Engineer: The target is a Clostridia protein, the HicB-like antitoxin of toxin-antitoxin system domain-containing protein: MYKENYDFPAIIINHSSDDYEIRIYDFKEVTVYDDNLDDCYSAIQEALEGEIYKYICLNKEIPKATSIEEISLDYNQTVFNIKINTEEAIKKSKRLGVIVPKEL

The starting nanobody, numbered sequentially along its chain, is: QVQLVESGGGMVQPGGSLRLSCAASGFIVRKSMMSWVRRAPGKGPEWVSTIYRGSPRADYADSVKGRFTISRDNAKNTLYLQMNSLKPEDTALYYCAKIDLIGDGADWYWGQGTQVTVSS

Backbone model:
């Protein structure tokens, strides 16, 4: 059974000006890079939604979120909770993976 | 203006390999959702692979999983499709696409395609 909503800690890493990384703490392979922080926020949202969709499709247990209080941060890092609605993640991920026009 | 120019197609024997390229202009490949789509003779378009913004995260059609790899070179603003273990069923015109999600739908921008022919 999957929850209606999930919250996961995401770590923002500011490598240098115009060099941002956002990583989902509890999903090792979910990370994005961009030179614009707002684009990085939207891209990591899409990436986590897609990853949760894959877990659901494979009937896998979604990892328990680590509390922000348990995460040690370096000087160039901050953390926030990223919120995922399961129905929206499924809806968006189905659209991303399958829509091909009937004609080119 | 969005422009996509595919290249690297050709004739190859079963089991062979090809690398397709897609030179993009008018937008930044790294910031875009990009796909490969193919059209076999007498058939409609078939989705092959998609690479997502800001990472190497990608999805593949079951028919090509493990054999094809989508990638990009951000410095060259170029998308690639490495095709290994090619089969006659892979014969098709291969299109590079940029996908803009708009509301519940999407706008697709296509190149001219590059022909891949796999035969003995």
């Amino acid at each position: 059974m999957y929850k209606e909503n999930y919250d996961f800690p995401a770590i923002i890493i500011n490598h240098s000006s115009d060099d941002y990384e956002i990583r989902i703490y509890d999903f090792k392979e979910v990370t994005v890079y961009d030179d614009n922080l707002d684009d990085c926020y939207s891209a990591i949202q899409e990436a986590l939604e897609g990853e949760i969709y894959k877990y659901i499709c494979l009937n896998k247990e979604i990892p328990k979120a680590t509390s922000i209080e348990e995460i040690s941060l370096d000087y160039n890092q901050t953390v926030f909770n990223i919120k995922i609605n399961t129905e929206e993640a499924i809806k968006k991920s189905k659209r991303l993976g399958v829509i091909v026009p009937k004609e080119l | 203006q969005v422009q996509l120019v595919e290249s690297g197609g050709g004739m190859v024997q079963p089991g062979g390999s090809l690398r397709l390229s897609c030179a993009a202009s008018g937008f930044i490949v790294r910031k875009s959702m990009m796909s490969w789509v193919r059209r076999a003779p007498g058939k409609g378009p078939e989705w092959v692979s998609t690479i997502y913004r800001g990472s190497p995260r990608a999805d593949y059609a079951d028919s090509v999983k493990g054999r094809f790899t989508i990638s990009r070179d951000n410095a060259k603003n170029t998308l690639y499709l490495q095709m290994n273990s090619l089969k006659p069923e892979d014969t098709a015109l291969y299109y590079c696409a940029k996908i803009d999600l708009i509301g519940d739908g999407a706008d697709w921008y296509w190149g001219q395609g590059t022909q891949v022919t796999v035969s003995s």

Analyst: The structures and binding effects may be plausible, but all are computed, not measured.

Engineer: What does R30H do in the binder's CDR1?

Analyst: Predicted affinity rises, and this variant becomes the parent. R30 forms salt bridges with target D34 and D35, whereas histidine hydrogen-bonds to the backbone of target Y33. The pose shifts, pairing binder R57 with target E51 and binder D62 with target K102, while some framework contact with target L104 goes. The benefit may come from that rearrangement as much as from histidine itself.

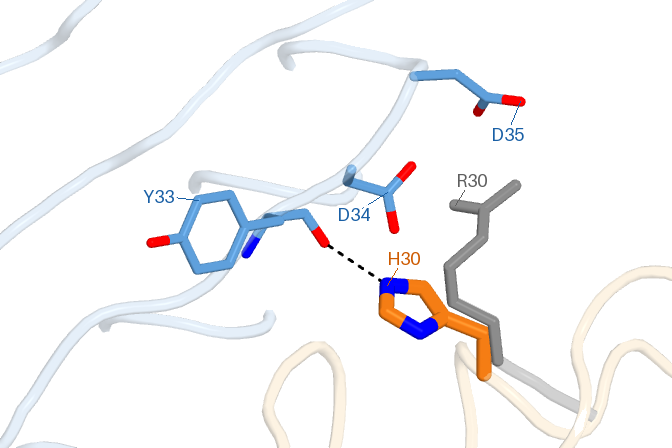
R30H beside target Y33, D34 and D35, with the old side chain gray, the new one orange and target residues blue. These views use one predicted model apiece and draw its polar contacts as dashes; the discussion ignores those that don't recur across predictions.

Engineer: What about H30R together with W108R in CDR3?

Analyst: The pair comes out level in the prediction, so the parent stays. R30 regains its salt bridges, and R108 hydrogen-bonds to the backbone of target R95, where this parent's tryptophan has no steady contact. Since H30R alone would restore the starting design, W108R seems to offset that step back.

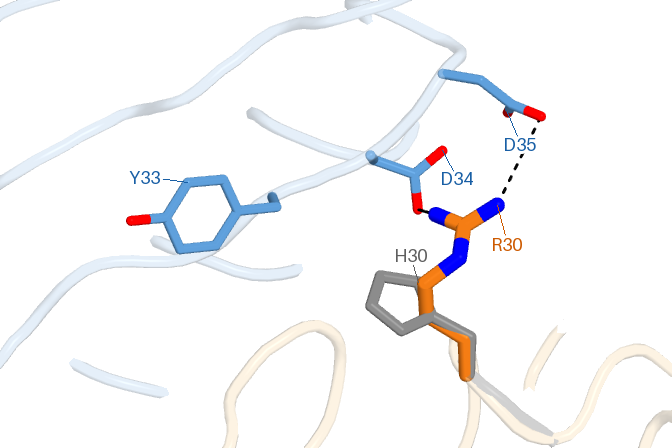
H30R with target Y33, D34 and D35.

Engineer: How does Y52Q fare in CDR2?

Analyst: Predicted affinity is about unchanged, and tyrosine stays. It only grazes target K54, V98 and I99 in this pose. Glutamine rests against target A47, and binder R53 gains packing with target E46, without a clear net effect.

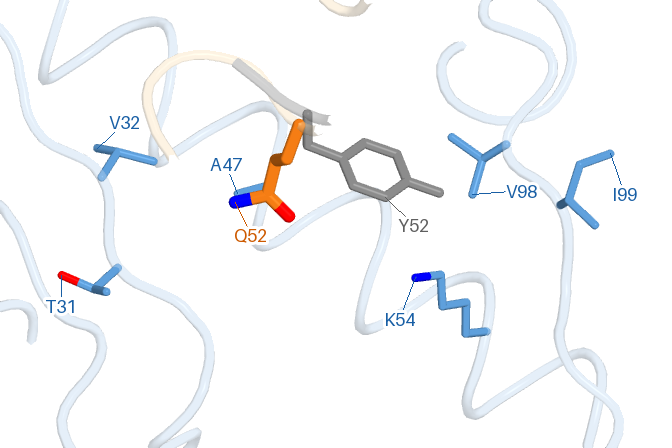
Y52Q among target T31, V32, A47, K54, V98 and I99.

Engineer: And S55G, in the same loop?

Analyst: It comes out behind in the prediction. Both residues merely brush target T31, so local contacts explain little. The pose shifts, however, and the salt bridges to target E51 and K102 disappear. Glycine's flexibility may make the loop harder to hold in place.

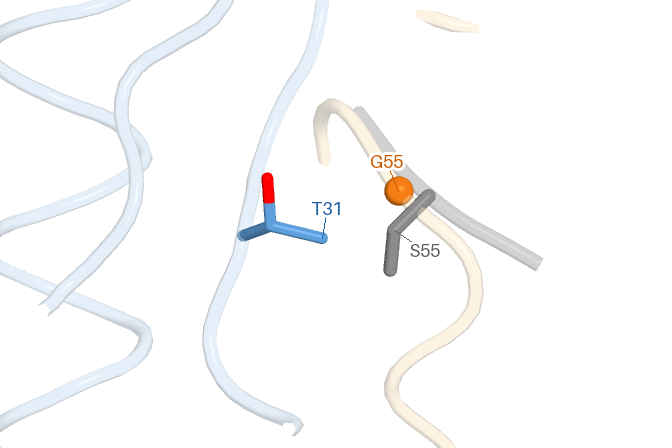
S55G next to target T31.

Engineer: What happens with the charge reversal K31D in CDR1?

Analyst: It is computed to be unfavorable. Lysine forms salt bridges with target D34, D35 and D39; aspartate finds no lasting contact, and the binder adopts a different pose. That acidic patch probably repels another negative charge.

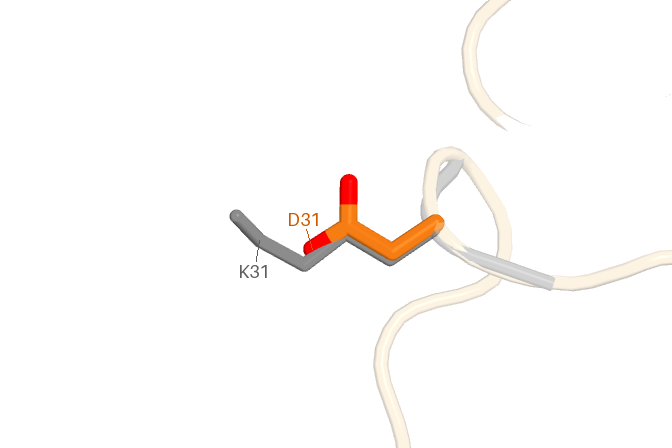
K31D with the old binder laid onto the new pose and no target residue close enough to draw.

Engineer: Suppose CDR3 takes G103L and D104Y together.

Analyst: Predicted affinity falls. In the parent, the backbones of binder G103, D104 and G105 hydrogen-bond to target R95. L103 keeps its bond, but Y104 hardly reaches that arginine and G105 lets go. The bulkier residues may distort the turn, though this round cannot separate their effects.

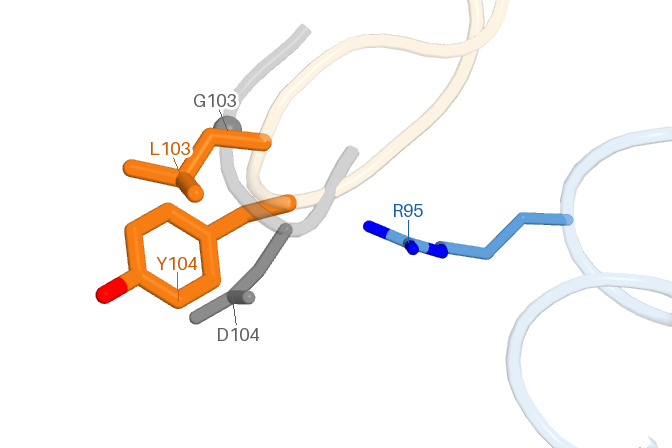
G103L and D104Y around target R95.

Engineer: What does D59E do in CDR2?

Analyst: It comes out far behind in the prediction. Glutamate keeps aspartate's salt bridge with target K54, but the longer side chain brings its charge near target E51. Binder D62 also loses its bridge to target K102. The shorter acid seems to reach the lysine while avoiding repulsion from its neighbor on the helix.

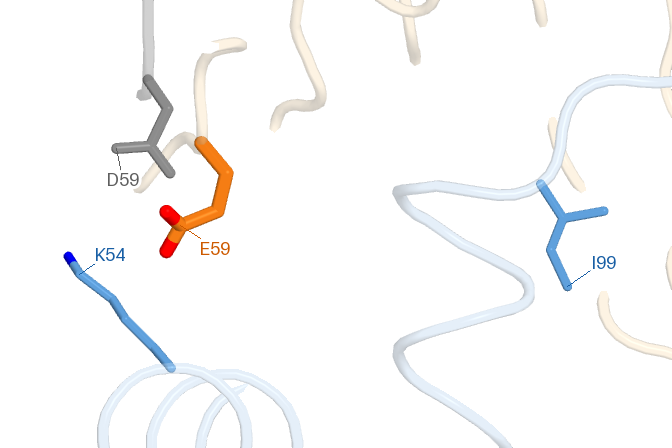
D59E with target K54 and I99.

Engineer: How about M33V in CDR1?

Analyst: It is computed to be roughly neutral and is not kept. Methionine lies against target L96 and V98, while the shorter valine reaches only L96. Binder D104 also loses its backbone bond to target R95, but these losses apparently cost little here.

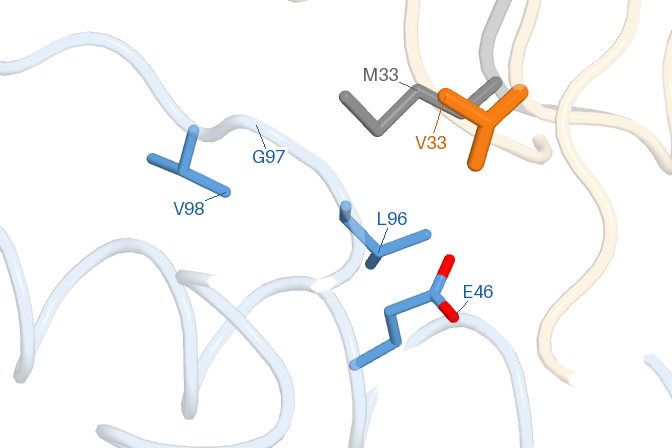
M33V near target E46, L96, G97 and V98.

Engineer: What follows from G54H in CDR2?

Analyst: Predicted affinity falls sharply. The backbone hydrogen bond with target Y33 survives, and histidine adds contact with target V32, D34, D39 and A43. But binder K31 loses its salt bridges to target D34 and D35. The ring may crowd the acidic patch, displacing interactions worth more than those it adds.

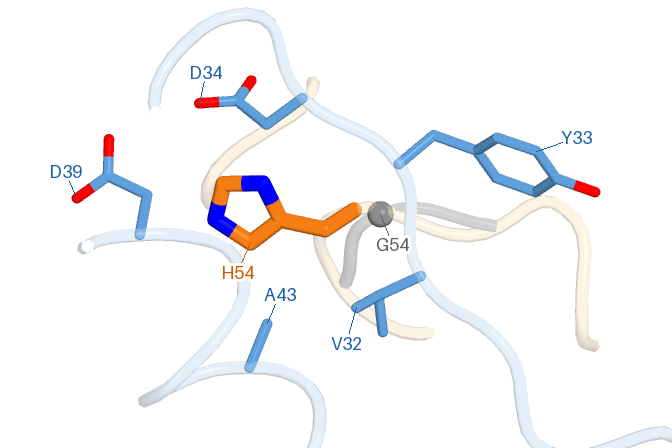
G54H among target V32, Y33, D34, D39 and A43.

Engineer: And H30R combined with M33H in CDR1?

Analyst: This pair comes out ahead in the prediction and becomes the parent. H33 keeps methionine's contact with target L96, gives up V98 and adds a hydrogen bond to target E46. R30 loses histidine's backbone bond and only skims the target. As the pose shifts, binder V37 and P45 settle against target V100, while the bridges to target D39 and K102 go. This variant differs from the start only by M33H, which therefore earns the credit, plausibly because histidine suits a site that is partly polar and partly hydrophobic.

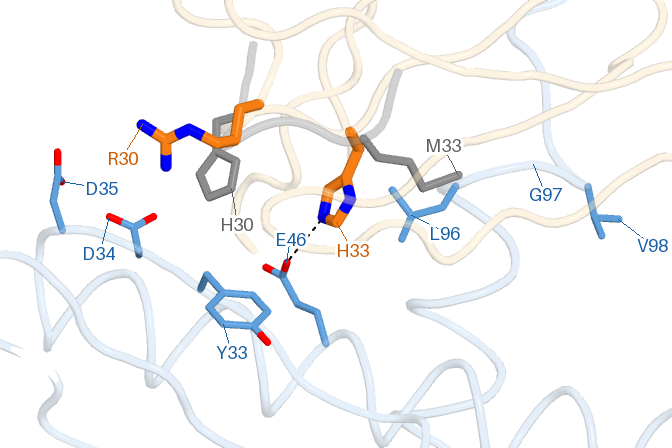
M33H and H30R with target Y33, D34, D35, E46, L96, G97 and V98.

Engineer: On that parent, what does L101Y do in CDR3?

Analyst: It is computed to be strongly unfavorable. Leucine nestles among target E46, K92 and L96. Tyrosine touches target R95 and L96 and hydrogen-bonds to the K92 backbone, but binder G103 and G105 lose their bonds to R95, and binder I99 leaves L96. The larger ring probably pushes the loop out of position.

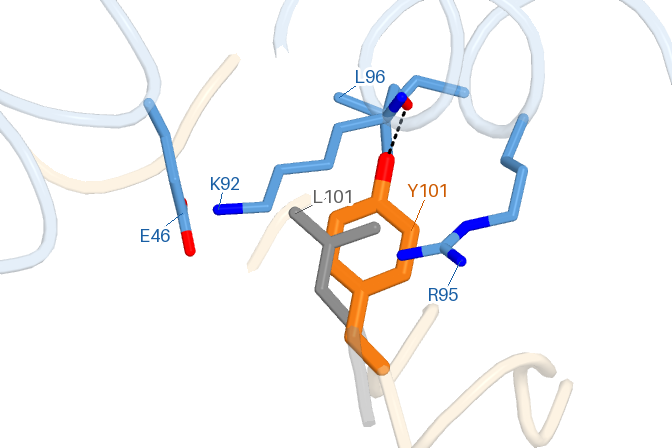
L101Y beside target E46, K92, R95 and L96.

Engineer: What about A106E, further along that loop?

Analyst: Predicted affinity falls. Alanine sits against target R95, and glutamate keeps that contact while adding a salt bridge, so the contacts don't explain the result. Possibly the bridge fails to repay the cost of stripping water from the charges.

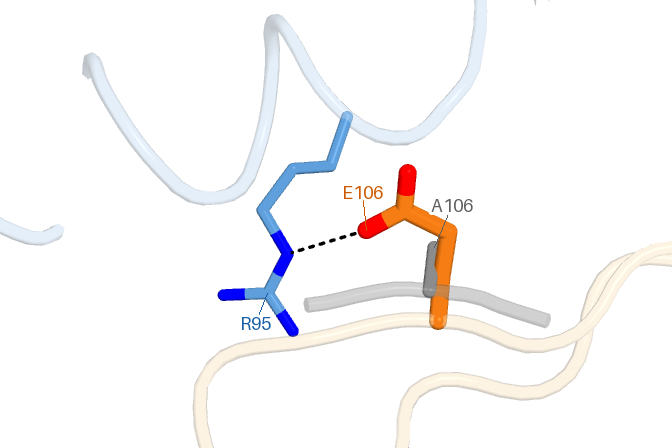
A106E next to target R95.

Engineer: How does K31R compare in CDR1?

Analyst: It lands far behind the parent in the prediction. Lysine bridges target D34 and D35, whereas arginine holds only D35. Positive charge alone is apparently insufficient, and lysine's compact tip may fit better, though the contacts hardly account for so large a drop.

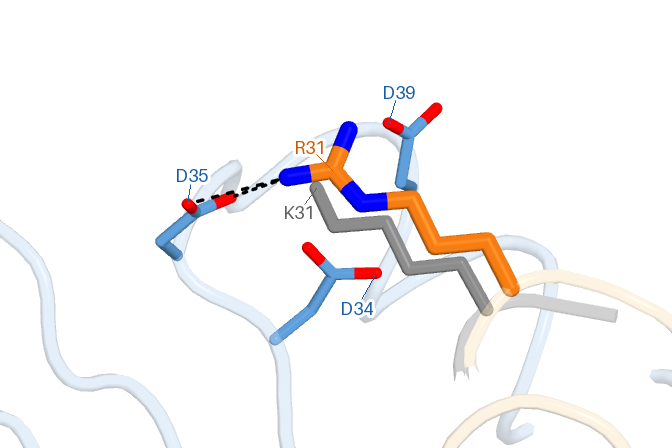
K31R with target D34, D35 and D39.

Engineer: Take R57Y in CDR2 with W108I in CDR3.

Analyst: Together they are computed to be unfavorable. Tyrosine replaces arginine's salt bridge to target E51 with hydrogen bonds to target E51 and K54. Isoleucine loses the hold that tryptophan now has on target V100 and P101, and framework contacts with target V100 and L104 also go. A looser grip on the target's tail is a plausible cause, but neither mutation is isolated.

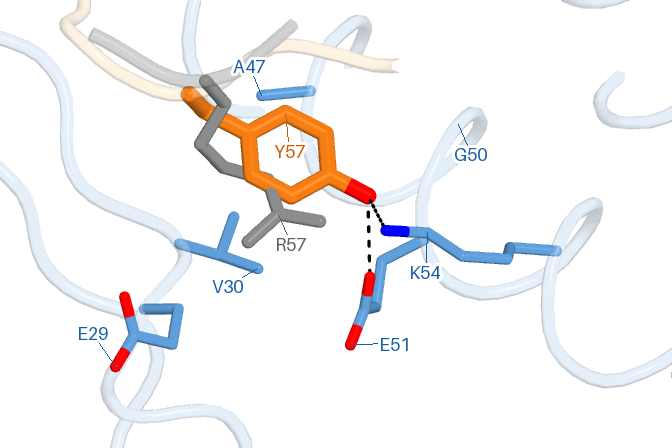
R57Y among target E29, V30, A47, G50, E51 and K54.

Engineer: What does proline do in CDR1, as R30P?

Analyst: The prediction puts it level with the parent, which stays. Arginine is only marginally in touch with target Y33, D34 and D35 here, so proline's lack of contact probably sacrifices little. Binder G105 also loses its bond to target R95, at no evident cost.

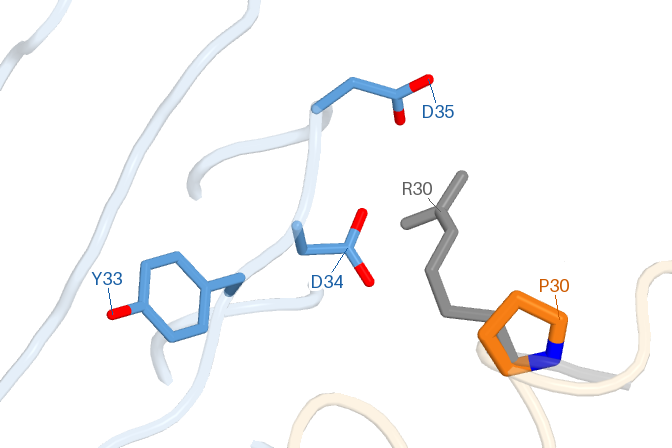
R30P near target Y33, D34 and D35.

Engineer: And H33F in that loop?

Analyst: Predicted affinity holds about steady, and histidine stays. Phenylalanine lies against target E46 and L96 without the hydrogen bond. Elsewhere, binder Y52 gains contact with target E46 and A47, and binder R30 bridges to target D35, while binder D59 loses target K54. Either these changes balance, or a ring at binder position 33 matters more than its hydrogen bond.

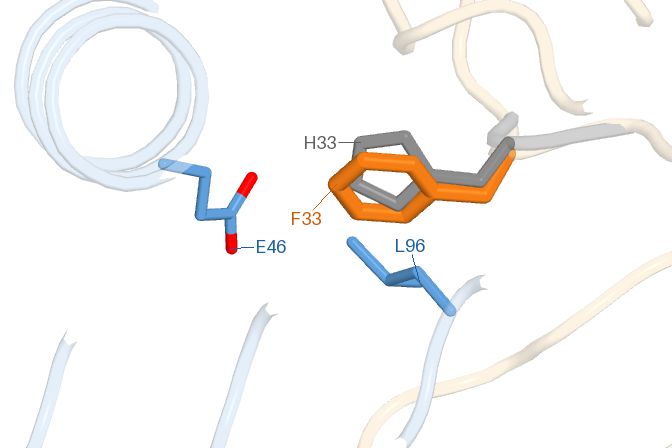
H33F with target E46 and L96.

Engineer: How does R57L fare in CDR2?

Analyst: Predicted affinity rises, making this the new parent. Arginine bridges to target E51 but also sits near the positive target K54. Leucine drops both interactions and leans on target A47, while binder H33 and Y52 close against target E46, and Y52 also meets A47. Less repulsion and a snugger fit along the helix probably outweigh the lost bridge.

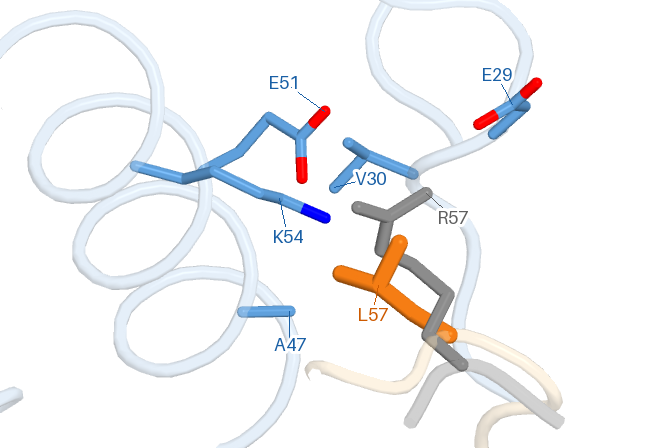
R57L among target E29, V30, A47, E51 and K54.

Engineer: What about S55L nearby?

Analyst: That mutation comes out far behind in the prediction. In this parent, serine hydrogen-bonds to the backbone of target T31 and touches target V32. Leucine contacts target A47 instead, and the packing just gained by binder H33 and Y52 disappears. With glycine also computed to be unfavorable, the position seems to suit a small polar side chain.

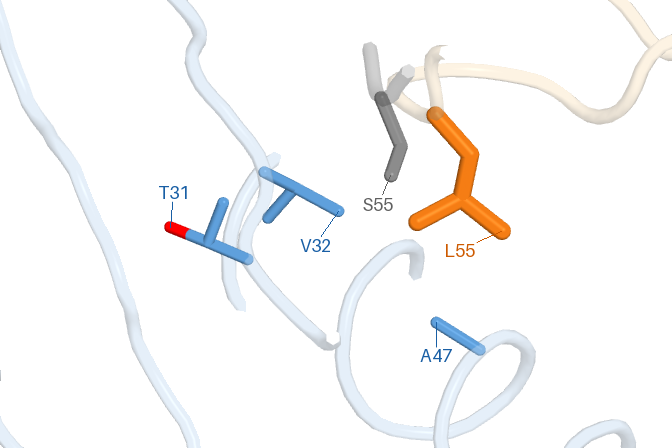
S55L beside target T31, V32 and A47.

Engineer: And R53P in CDR2 with D104G in CDR3?

Analyst: Predicted affinity falls steeply. R53 hydrogen-bonds to target S42, rests on A43 and forms a salt bridge with E46, all on one helix; proline makes only glancing contact. G104 loses the backbone bond to target R95. Both mutations could also alter loop shape, so the blame cannot be assigned to either alone.

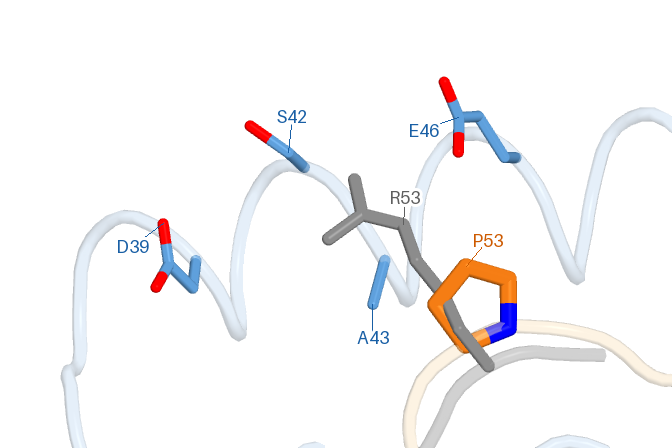
R53P with target D39, S42, A43 and E46.

Engineer: Which design is best overall?

Analyst: The one carrying M33H and R57L, with position 30 back at arginine. It comes out far ahead of the start in the prediction, with a confidently modelled interface: QVQLVESGGGMVQPGGSLRLSCAASGFIVRKSHMSWVRRAPGKGPEWVSTIYRGSPLADYADSVKGRFTISRDNAKNTLYLQMNSLKPEDTALYYCAKIDLIGDGADWYWGQGTQVTVSS

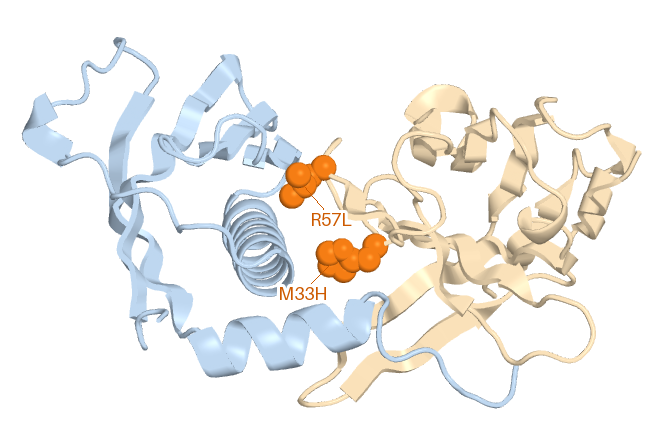
The final complex, with the target pale blue, the binder pale orange and side chains that differ from the start as orange spheres.

Engineer: What does this target want from a binder?

Analyst: The predictions favor lysine at binder position 31, facing target D34 and D35, and a ring such as histidine or phenylalanine at 33, between target E46 and L96. Binder position 30 is more tolerant.

In CDR2, they favor G54 and S55, small residues that hydrogen-bond to the backbone of the target's strand. Along the target's helix, they favor binder R53 reaching E46, a nonpolar leucine at 57 against A47, and the short acid D59 paired with K54.

In CDR3, they favor L101 against target L96 and a G103, D104, G105 turn whose backbone holds target R95. Binder W108 and framework V37, P45, Y95 and W110 provide a hydrophobic surface for the target's tail, though those framework positions are never varied.

They disfavor added bulk at binder positions 54, 55 and 101, acid at 31 or 106, and even the conservative K31R and D59E. An extra contact is often a poor trade in these predictions when it displaces those around it.